The surface that the starting minibinder covered was a mostly helical face of its target, a type 2 sigma-70 region 4 domain from Sporomusaceae. Leucines and isoleucines lay along that face, with tyrosines, glutamines and charged side chains around them, and the 75-residue binder set three helices against it. All the structures and binding effects described here were inferred by computation, and none was observed in an experiment.

Target sequence: MITVRETKFDEYQYEEIANAIKQYQQVRSSLEYITTRLDRIGKTGARTAKEDLLCILVDIDQGIKCLTPRQKKVIVLLTQGYQYEEISAILGISSATAASHACQAFTRLTDYLNQRSKSIH

Starting binder, the first incumbent: SEDFAEFMSRQFEEADRELEKNLSDDEAALIILRVAKNVLDELEREATEGLSKRLASLMREFFDEIEESIDEFLQ

The predicted pose of the binder on its target:
């Protein structure tokens, strides 16, 4: 039987991970702002969606630690908002080499996150 | 990009000025949630698909849980 619903959020796709890395700072900054201000007025506590969100961010952080040094440098610069041409200039490598490191990193992170998701549940 | 970073900075600064007023905890929480939703709407506008959409969905669910705790006695 073919399912009627599309597969969403079941398994991470490469493009999902690539986009998340590029938006990482914005998501983390927003969460930090909200959490800090809510703490001041005592409105914080264990929230199911907040914990799920934090778990994903922690898993991304752990996955980055498993990258090769060169892959890690490229990914960290992407999380800071740099474009590939800027990364190329900063690291002294070609844009093709930077893109190759990023592609390898996105593949490794995607595999890592999917293994973590299956292991937890 | 830097345009989104400037947008976020303006949203946060405006909210912090309002939060300096003599507000109840619920009023302060509503201001915080308004800013969070504005930033989330802009993030969703820049995101196309994928994990950014999943993260936005979780952030919106988190905000809804907090908002429900504020409005529980008014409904």
């Amino acid at each position: 039987m073919i399912t009627v619903r599309e597969t969403k959020f079941d398994e991470y796709q490469y493009e999902e991970i690539a986009n998340a890395i590029k938006q990482y700072q914005q998501v983390r900054s927003s969460l930090e702002y909200i959490t800090t201000r809510l703490d001041r007025i005592g409105k914080t506590g264990a929230r199911t969606a907040k914990e799920d969100l934090l778990c994903i961010l922690v898993d991304i952080d752990q996955g980055i630690k498993c990258l090769t040094p060169r892959q890690k440098k490229v990914i960290v610069l992407l999380t800071q908002g740099y474009q590939y041409e800027e990364i190329s200039a900063i690291l002294g490598i070609s844009s093709a080499t930077a893109a190759s490191h990023a592609c390898q990193a996105f593949t490794r992170l995607t595999d890592y996150l999917n293994q973590r998701s299956k292991s937890i549940h | 990009s830097e345009d989104f970073a400037e947008f976020m900075s303006r949203q946060f600064e405006e909210a912090d000025r309002e939060l300096e007023k003599n507000l109840s905890d619920d009023e302060a929480a509503l201001i915080i949630l308004r800013v969070a939703k504005n930033v989330l709407d802009e993030l969703e506008r820049e995101a196309t698909e994928g994990l950014s959409k999943r993260l936005a969905s979780l952030m919106r669910e988190f905000f809804d849980e907090i908002e429900e705790s504020i409005d529980e006695f008014l409904q």

The first mutant combined A to V at position 28, E to I at position 46 and R to Q at position 54, and it was less likely to bind than the incumbent, by the model. Binder A28 had rested on target I41 and binder R54 on target Y12, while binder E46, in a loop, only grazed target Q23. The mutant could not be placed reliably on the target, and no single mutation could be blamed.

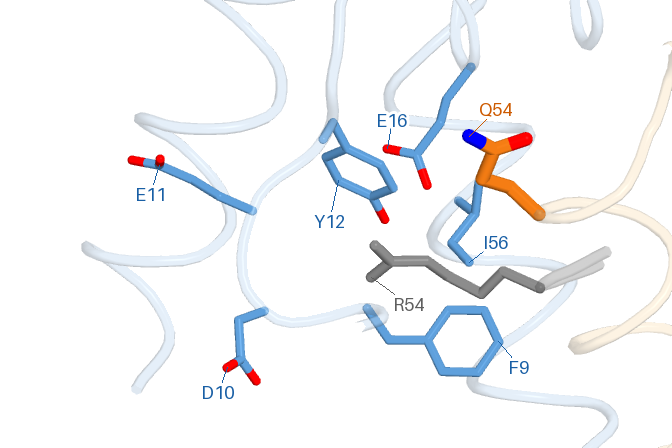
R to Q at position 54, overlaid on the earlier pose near target Y12, E16 and I56, with the old side chain gray, the new one orange and target residues blue. Here and below, any dashes link polar atoms that lie close in one sampled model; the description keeps to bonds found in a majority of the models.

L to H at position 51, together with E to K at position 65, was expected to reduce affinity. Binder L51 had sat against target Y12, E16 and A20, and binder E65 had brushed target R47, T48 and A49. No dependable pose emerged. A polar ring may have suited the leucine's site poorly, or the lysine may have been repelled by target R47.

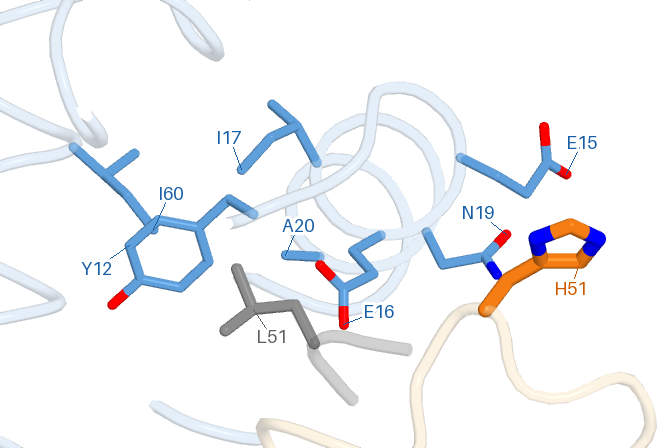
L to H at position 51, overlaid on the earlier pose near target Y12, E16 and A20.

With I to M at position 32 and R to L at position 54, binding became less likely, by the model. Binder I32 had been lodged among target I34, R37 and L38, where a compact, branched side chain may have fitted better than a flexible methionine. The mutant's placement was uncertain, however, and the two mutations could not be separated.

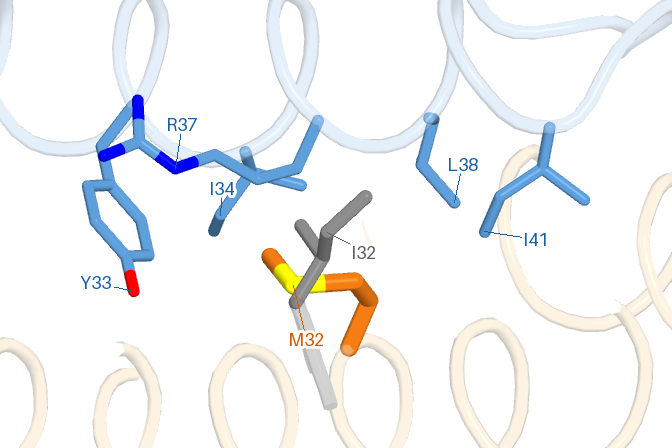
I to M at position 32, near target I34, R37 and L38.

R to I at position 54, made alone, left expected affinity about the same. The isoleucine kept the arginine's contact with target Y12 and added target F9 and E16, but binder L51 lost target Y12 and binder L55 lost target I56. The arginine's charge appeared dispensable, and the incumbent stayed.

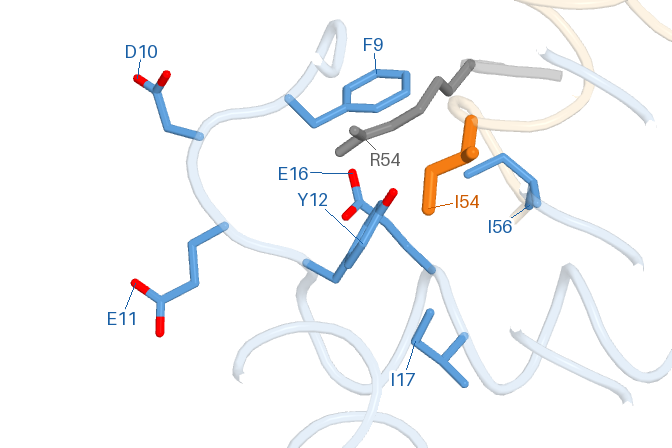
R to I at position 54, near target F9, Y12 and E16.

A mutant carrying K to I at position 53 and E to R at position 65 was less likely to bind, by the model, and had no trustworthy pose. Binder K53 had made no lasting contact with the target, so the contacts explained little. This was another positive charge introduced near target R47, which made repulsion a plausible but unproven cause.

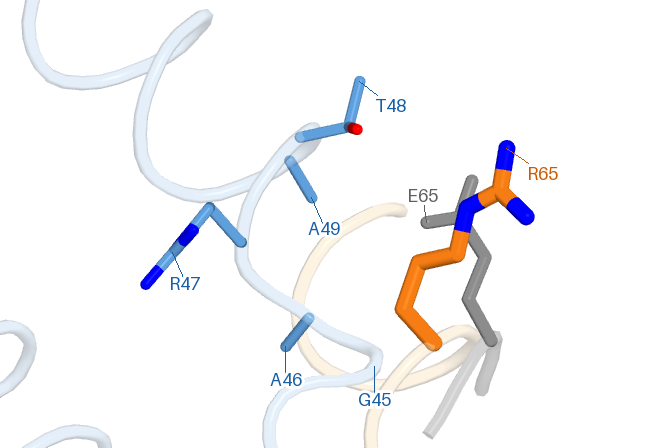
E to R at position 65, near target R47, T48 and A49.

D to N at position 25, E to R at position 49 and R to L at position 54 together made little difference to expected affinity, and the incumbent was retained. Binder N25 lay on target I41 as the aspartate had, and binder R49 gave up a faint contact with target N19. Binder L54 touched target Y12 and I56. Its tolerance here shifted suspicion for the earlier double mutant toward the methionine at binder position 32.

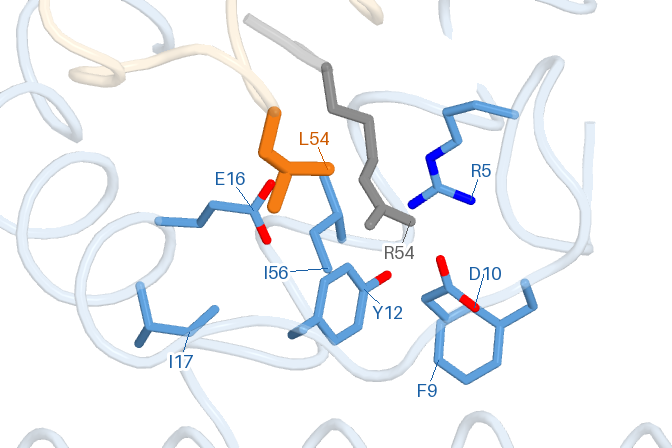
R to L at position 54, near target Y12 and I56.

D to L at position 71 was expected to enhance affinity, and this mutant became the incumbent. Neither side chain touched the target consistently. Elsewhere, binder M59 gained target L31 and binder F63 gained target L38, while binder I32 lost target I34. The effect was presumably indirect, perhaps because leucine favors a helix more than aspartate does.

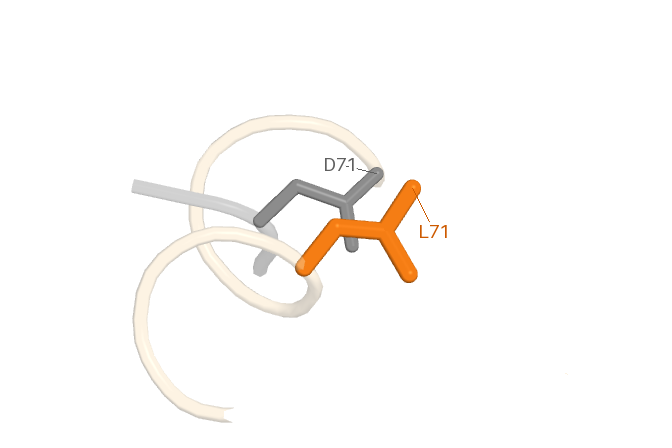
D to L at position 71, with no target residue close enough to be drawn.

The next mutant joined L to R at position 43, S to M at position 52 and F to Y at position 63. It was far more likely to bind, by the model, and all three mutations were carried forward. Binder S52 had hydrogen-bonded to target Q23 and the backbone of target N19 and A20, whereas the methionine lay across target A20, Q23 and V27. Binder R43 traded the leucine's contact with target Q26 for a hydrogen bond to target Q23 and contact with target V27. Binder Y63 kept target I34 and exchanged target T35 and L38 for L31. Covering more nonpolar surface while still giving target Q23 a partner may have helped, but the credit belonged to the set.

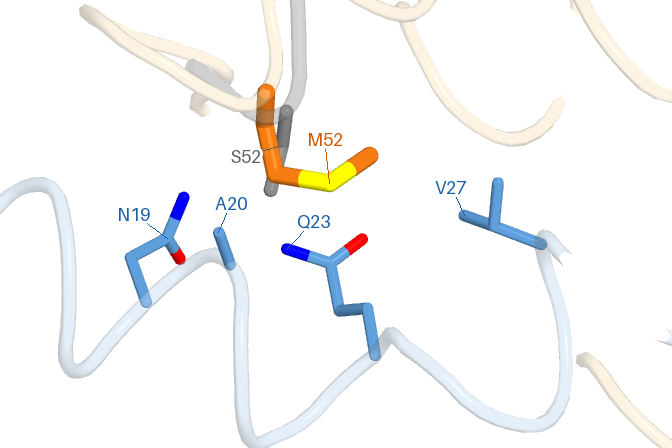
S to M at position 52, near target N19, A20, Q23 and V27.

F to D at position 62 was expected to reduce affinity sharply. The binder's phenylalanine had nestled among target L31, T35 and K50. The aspartate instead lay by target K43 and G45, hydrogen-bonding to the latter's backbone, and the whole binder shifted, losing contacts with target V27 and S30. A small charged group probably could not replace the ring as an anchor.

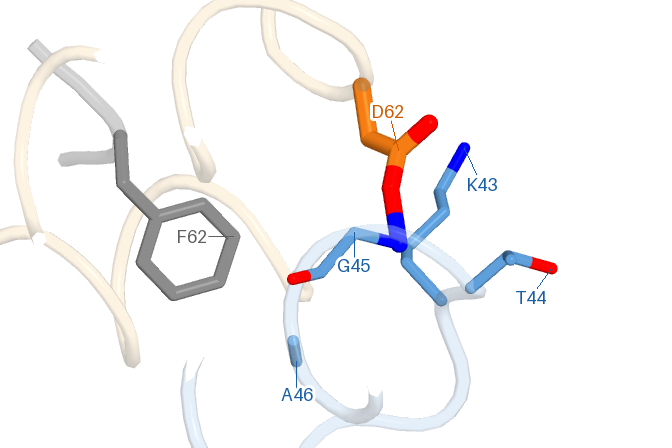
F to D at position 62, with the old binder laid onto the new pose, near target K43 and G45.

Pairing A to G at position 29 with L to M at position 55 made binding more likely, by the model, and gave a new incumbent. Binder A29 had touched target K43, while the glycine only skimmed target L38 and I41, and neighboring binder A28 gained target I41. Binder M55 added target L53 to the leucine's contact with target I56. Either a closer approach of the second helix or the methionine's longer reach could have accounted for the gain.

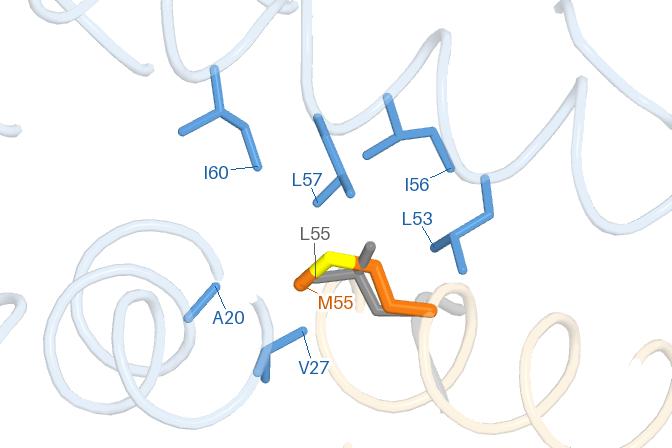
L to M at position 55, near target L53 and I56.

A large loss of affinity was expected from M to D at position 59 combined with E to K at position 61. Binder M59 had covered target V27 and L53, and binder E61 had leaned on target A49. The mutant found no reliable pose. Burying an aspartate against two nonpolar side chains seemed the likelier cause, although the charge reversal may have contributed.

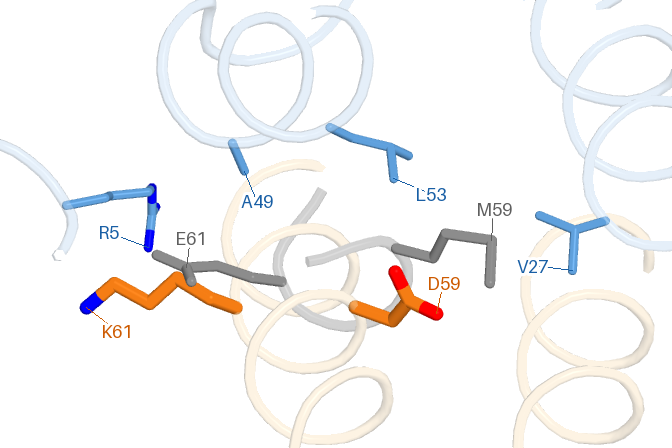
M to D at position 59 and E to K at position 61, overlaid on the earlier pose near target V27, A49 and L53.

M to Q at position 55, on its own, made the binder much less likely to bind, by the model. The methionine had pressed against target L53 and I56, and with glutamine the complex could no longer be modelled with confidence. Because the two side chains are similar in length and leucine had also served here, the site appeared to require nonpolar character.

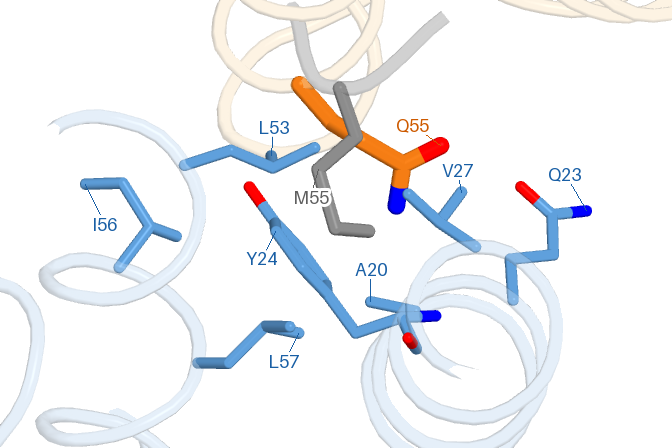
M to Q at position 55, near target V27, L53 and I56.

The mutant with A to V at position 15 and E to T at position 65 was expected to have greatly reduced affinity. Binder V15 lost the alanine's slight contact with target Y33, and binder T65 settled against target R47, where the glutamate had grazed target T48 and A49. In the first helix, binder M8 lost target Q26 and binder D16 stopped stacking against target Y33. Both new residues are beta-branched and may have strained their helices, as the contact changes alone seemed modest for such a loss.

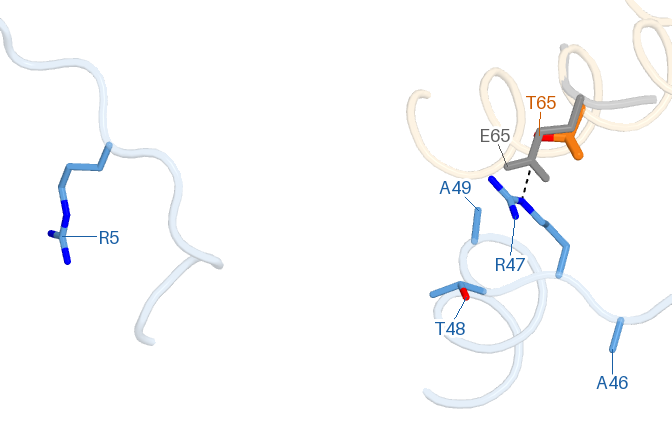
E to T at position 65, near target R47, T48 and A49.

F to W at position 62 with Y to V at position 63 was about as likely to bind as the incumbent, by the model, and was not adopted. The tryptophan kept the phenylalanine's contacts with target T35 and K50 and added target L31, I34 and R47. The valine lost the tyrosine's hold on target I34, so the larger ring may have made up for its smaller neighbor.

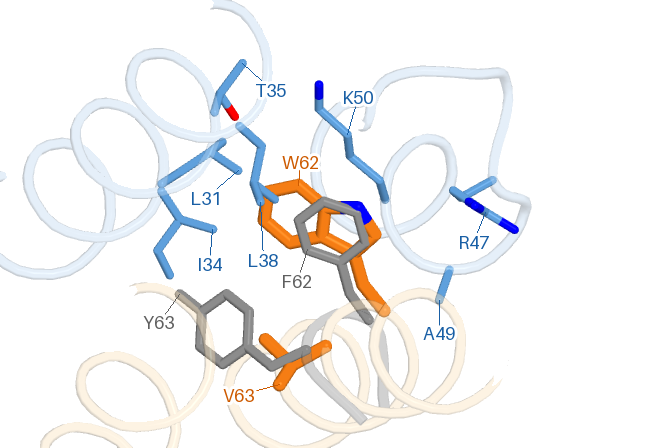
F to W at position 62 and Y to V at position 63, near target L31, I34, T35 and K50.

For F to E at position 62, expected affinity fell steeply. The glutamate hydrogen-bonded to the backbone of target A49 and K50 but abandoned target T35, and binder L58 lost target A49 and D52. As with aspartate, new hydrogen bonds apparently did not repay the loss of the aromatic ring, even with a target lysine nearby.

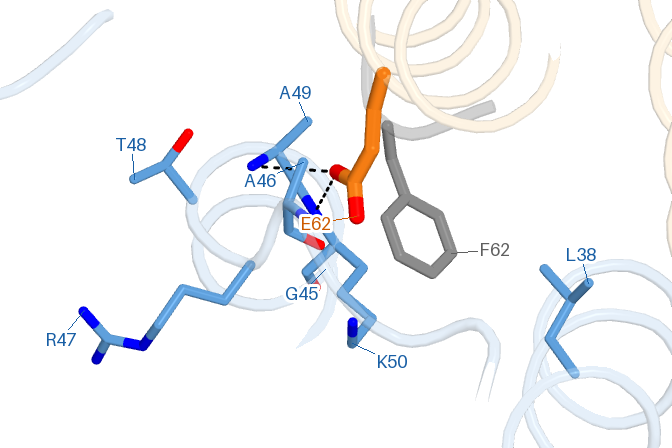
F to E at position 62, near target A49 and K50.

I to V at position 70 had no clear effect on expected affinity, so the isoleucine stayed. Both side chains lay against target K43, suggesting that the extra carbon mattered little.

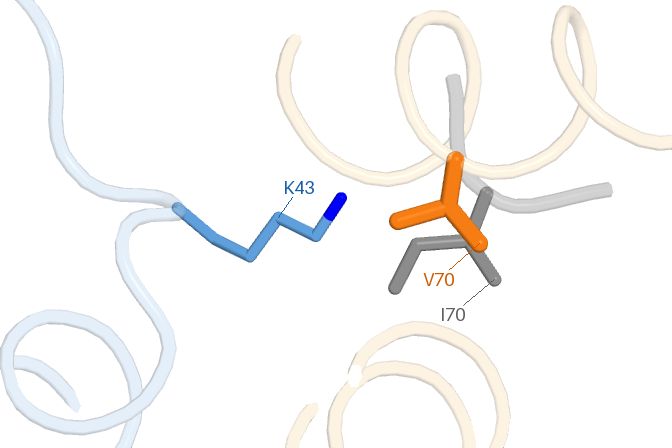
I to V at position 70, near target K43.

G to P at position 50 left the binder far less likely to bind, by the model. The proline made fuller contact with target E16 than the glycine had, but binder D25 lost target I41 and binder F62 lost target T35. This glycine sat in the loop just before the third helix, and it may have allowed a backbone turn that proline could not adopt.

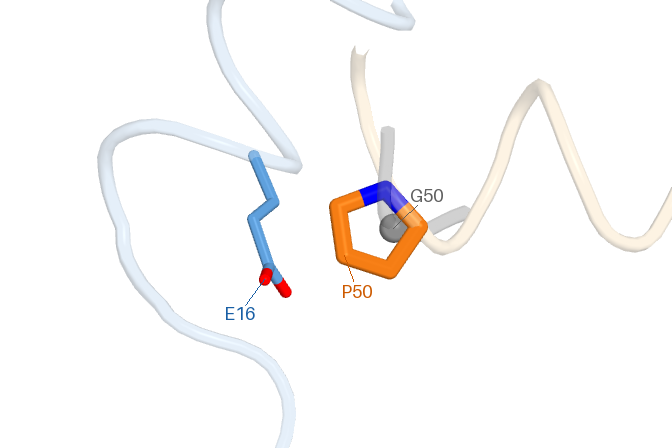
G to P at position 50, near target E16.

The incumbent at that point was the best design overall, carrying G29, R43, M52, M55, Y63 and L71. It was far more likely to bind than the starting design, by the model, and its interface was predicted with confidence.

Final binder: SEDFAEFMSRQFEEADRELEKNLSDDEAGLIILRVAKNVLDEREREATEGLMKRMASLMREFYDEIEESILEFLQ

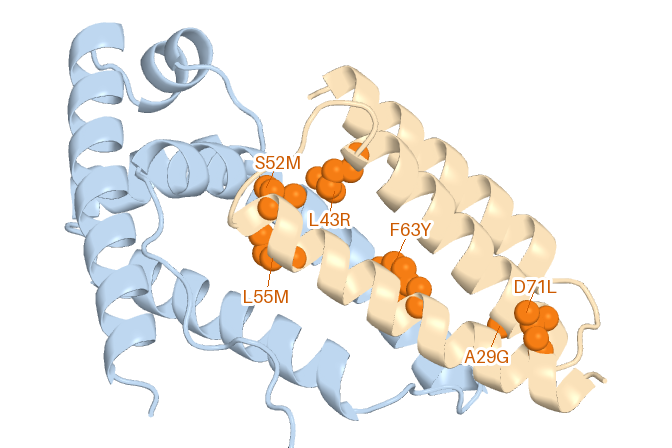
The whole final complex, with the target pale blue, the binder pale orange and the side chains that differ from the start as orange spheres.

The predictions favored a nonpolar face on the binder's third helix, with L51, M52, M55, L58 and M59 covering target Y12, A20, V27, L53 and I56. The clearest preferences were for a nonpolar side chain at binder position 55 and an aromatic one at position 62, against target T35 and K50. Binder I32 and A36 held target I34, and binder F12 lay on target S30 and Y33. Around this core, binder R43 hydrogen-bonded to target Q23, binder D16 paired with target Y33 and R37, and binder D26 formed a salt bridge with target K43. Binder positions 54 and 70 tolerated some variation, and leucine was preferred to aspartate at position 71, away from the interface.

The predictions argued against glutamine at binder position 55, acids at position 62 and proline at position 50. They also cautioned against aspartate at position 59, histidine at position 51, methionine at position 32 and replacing binder E65, although those mutations were only ever tried alongside others.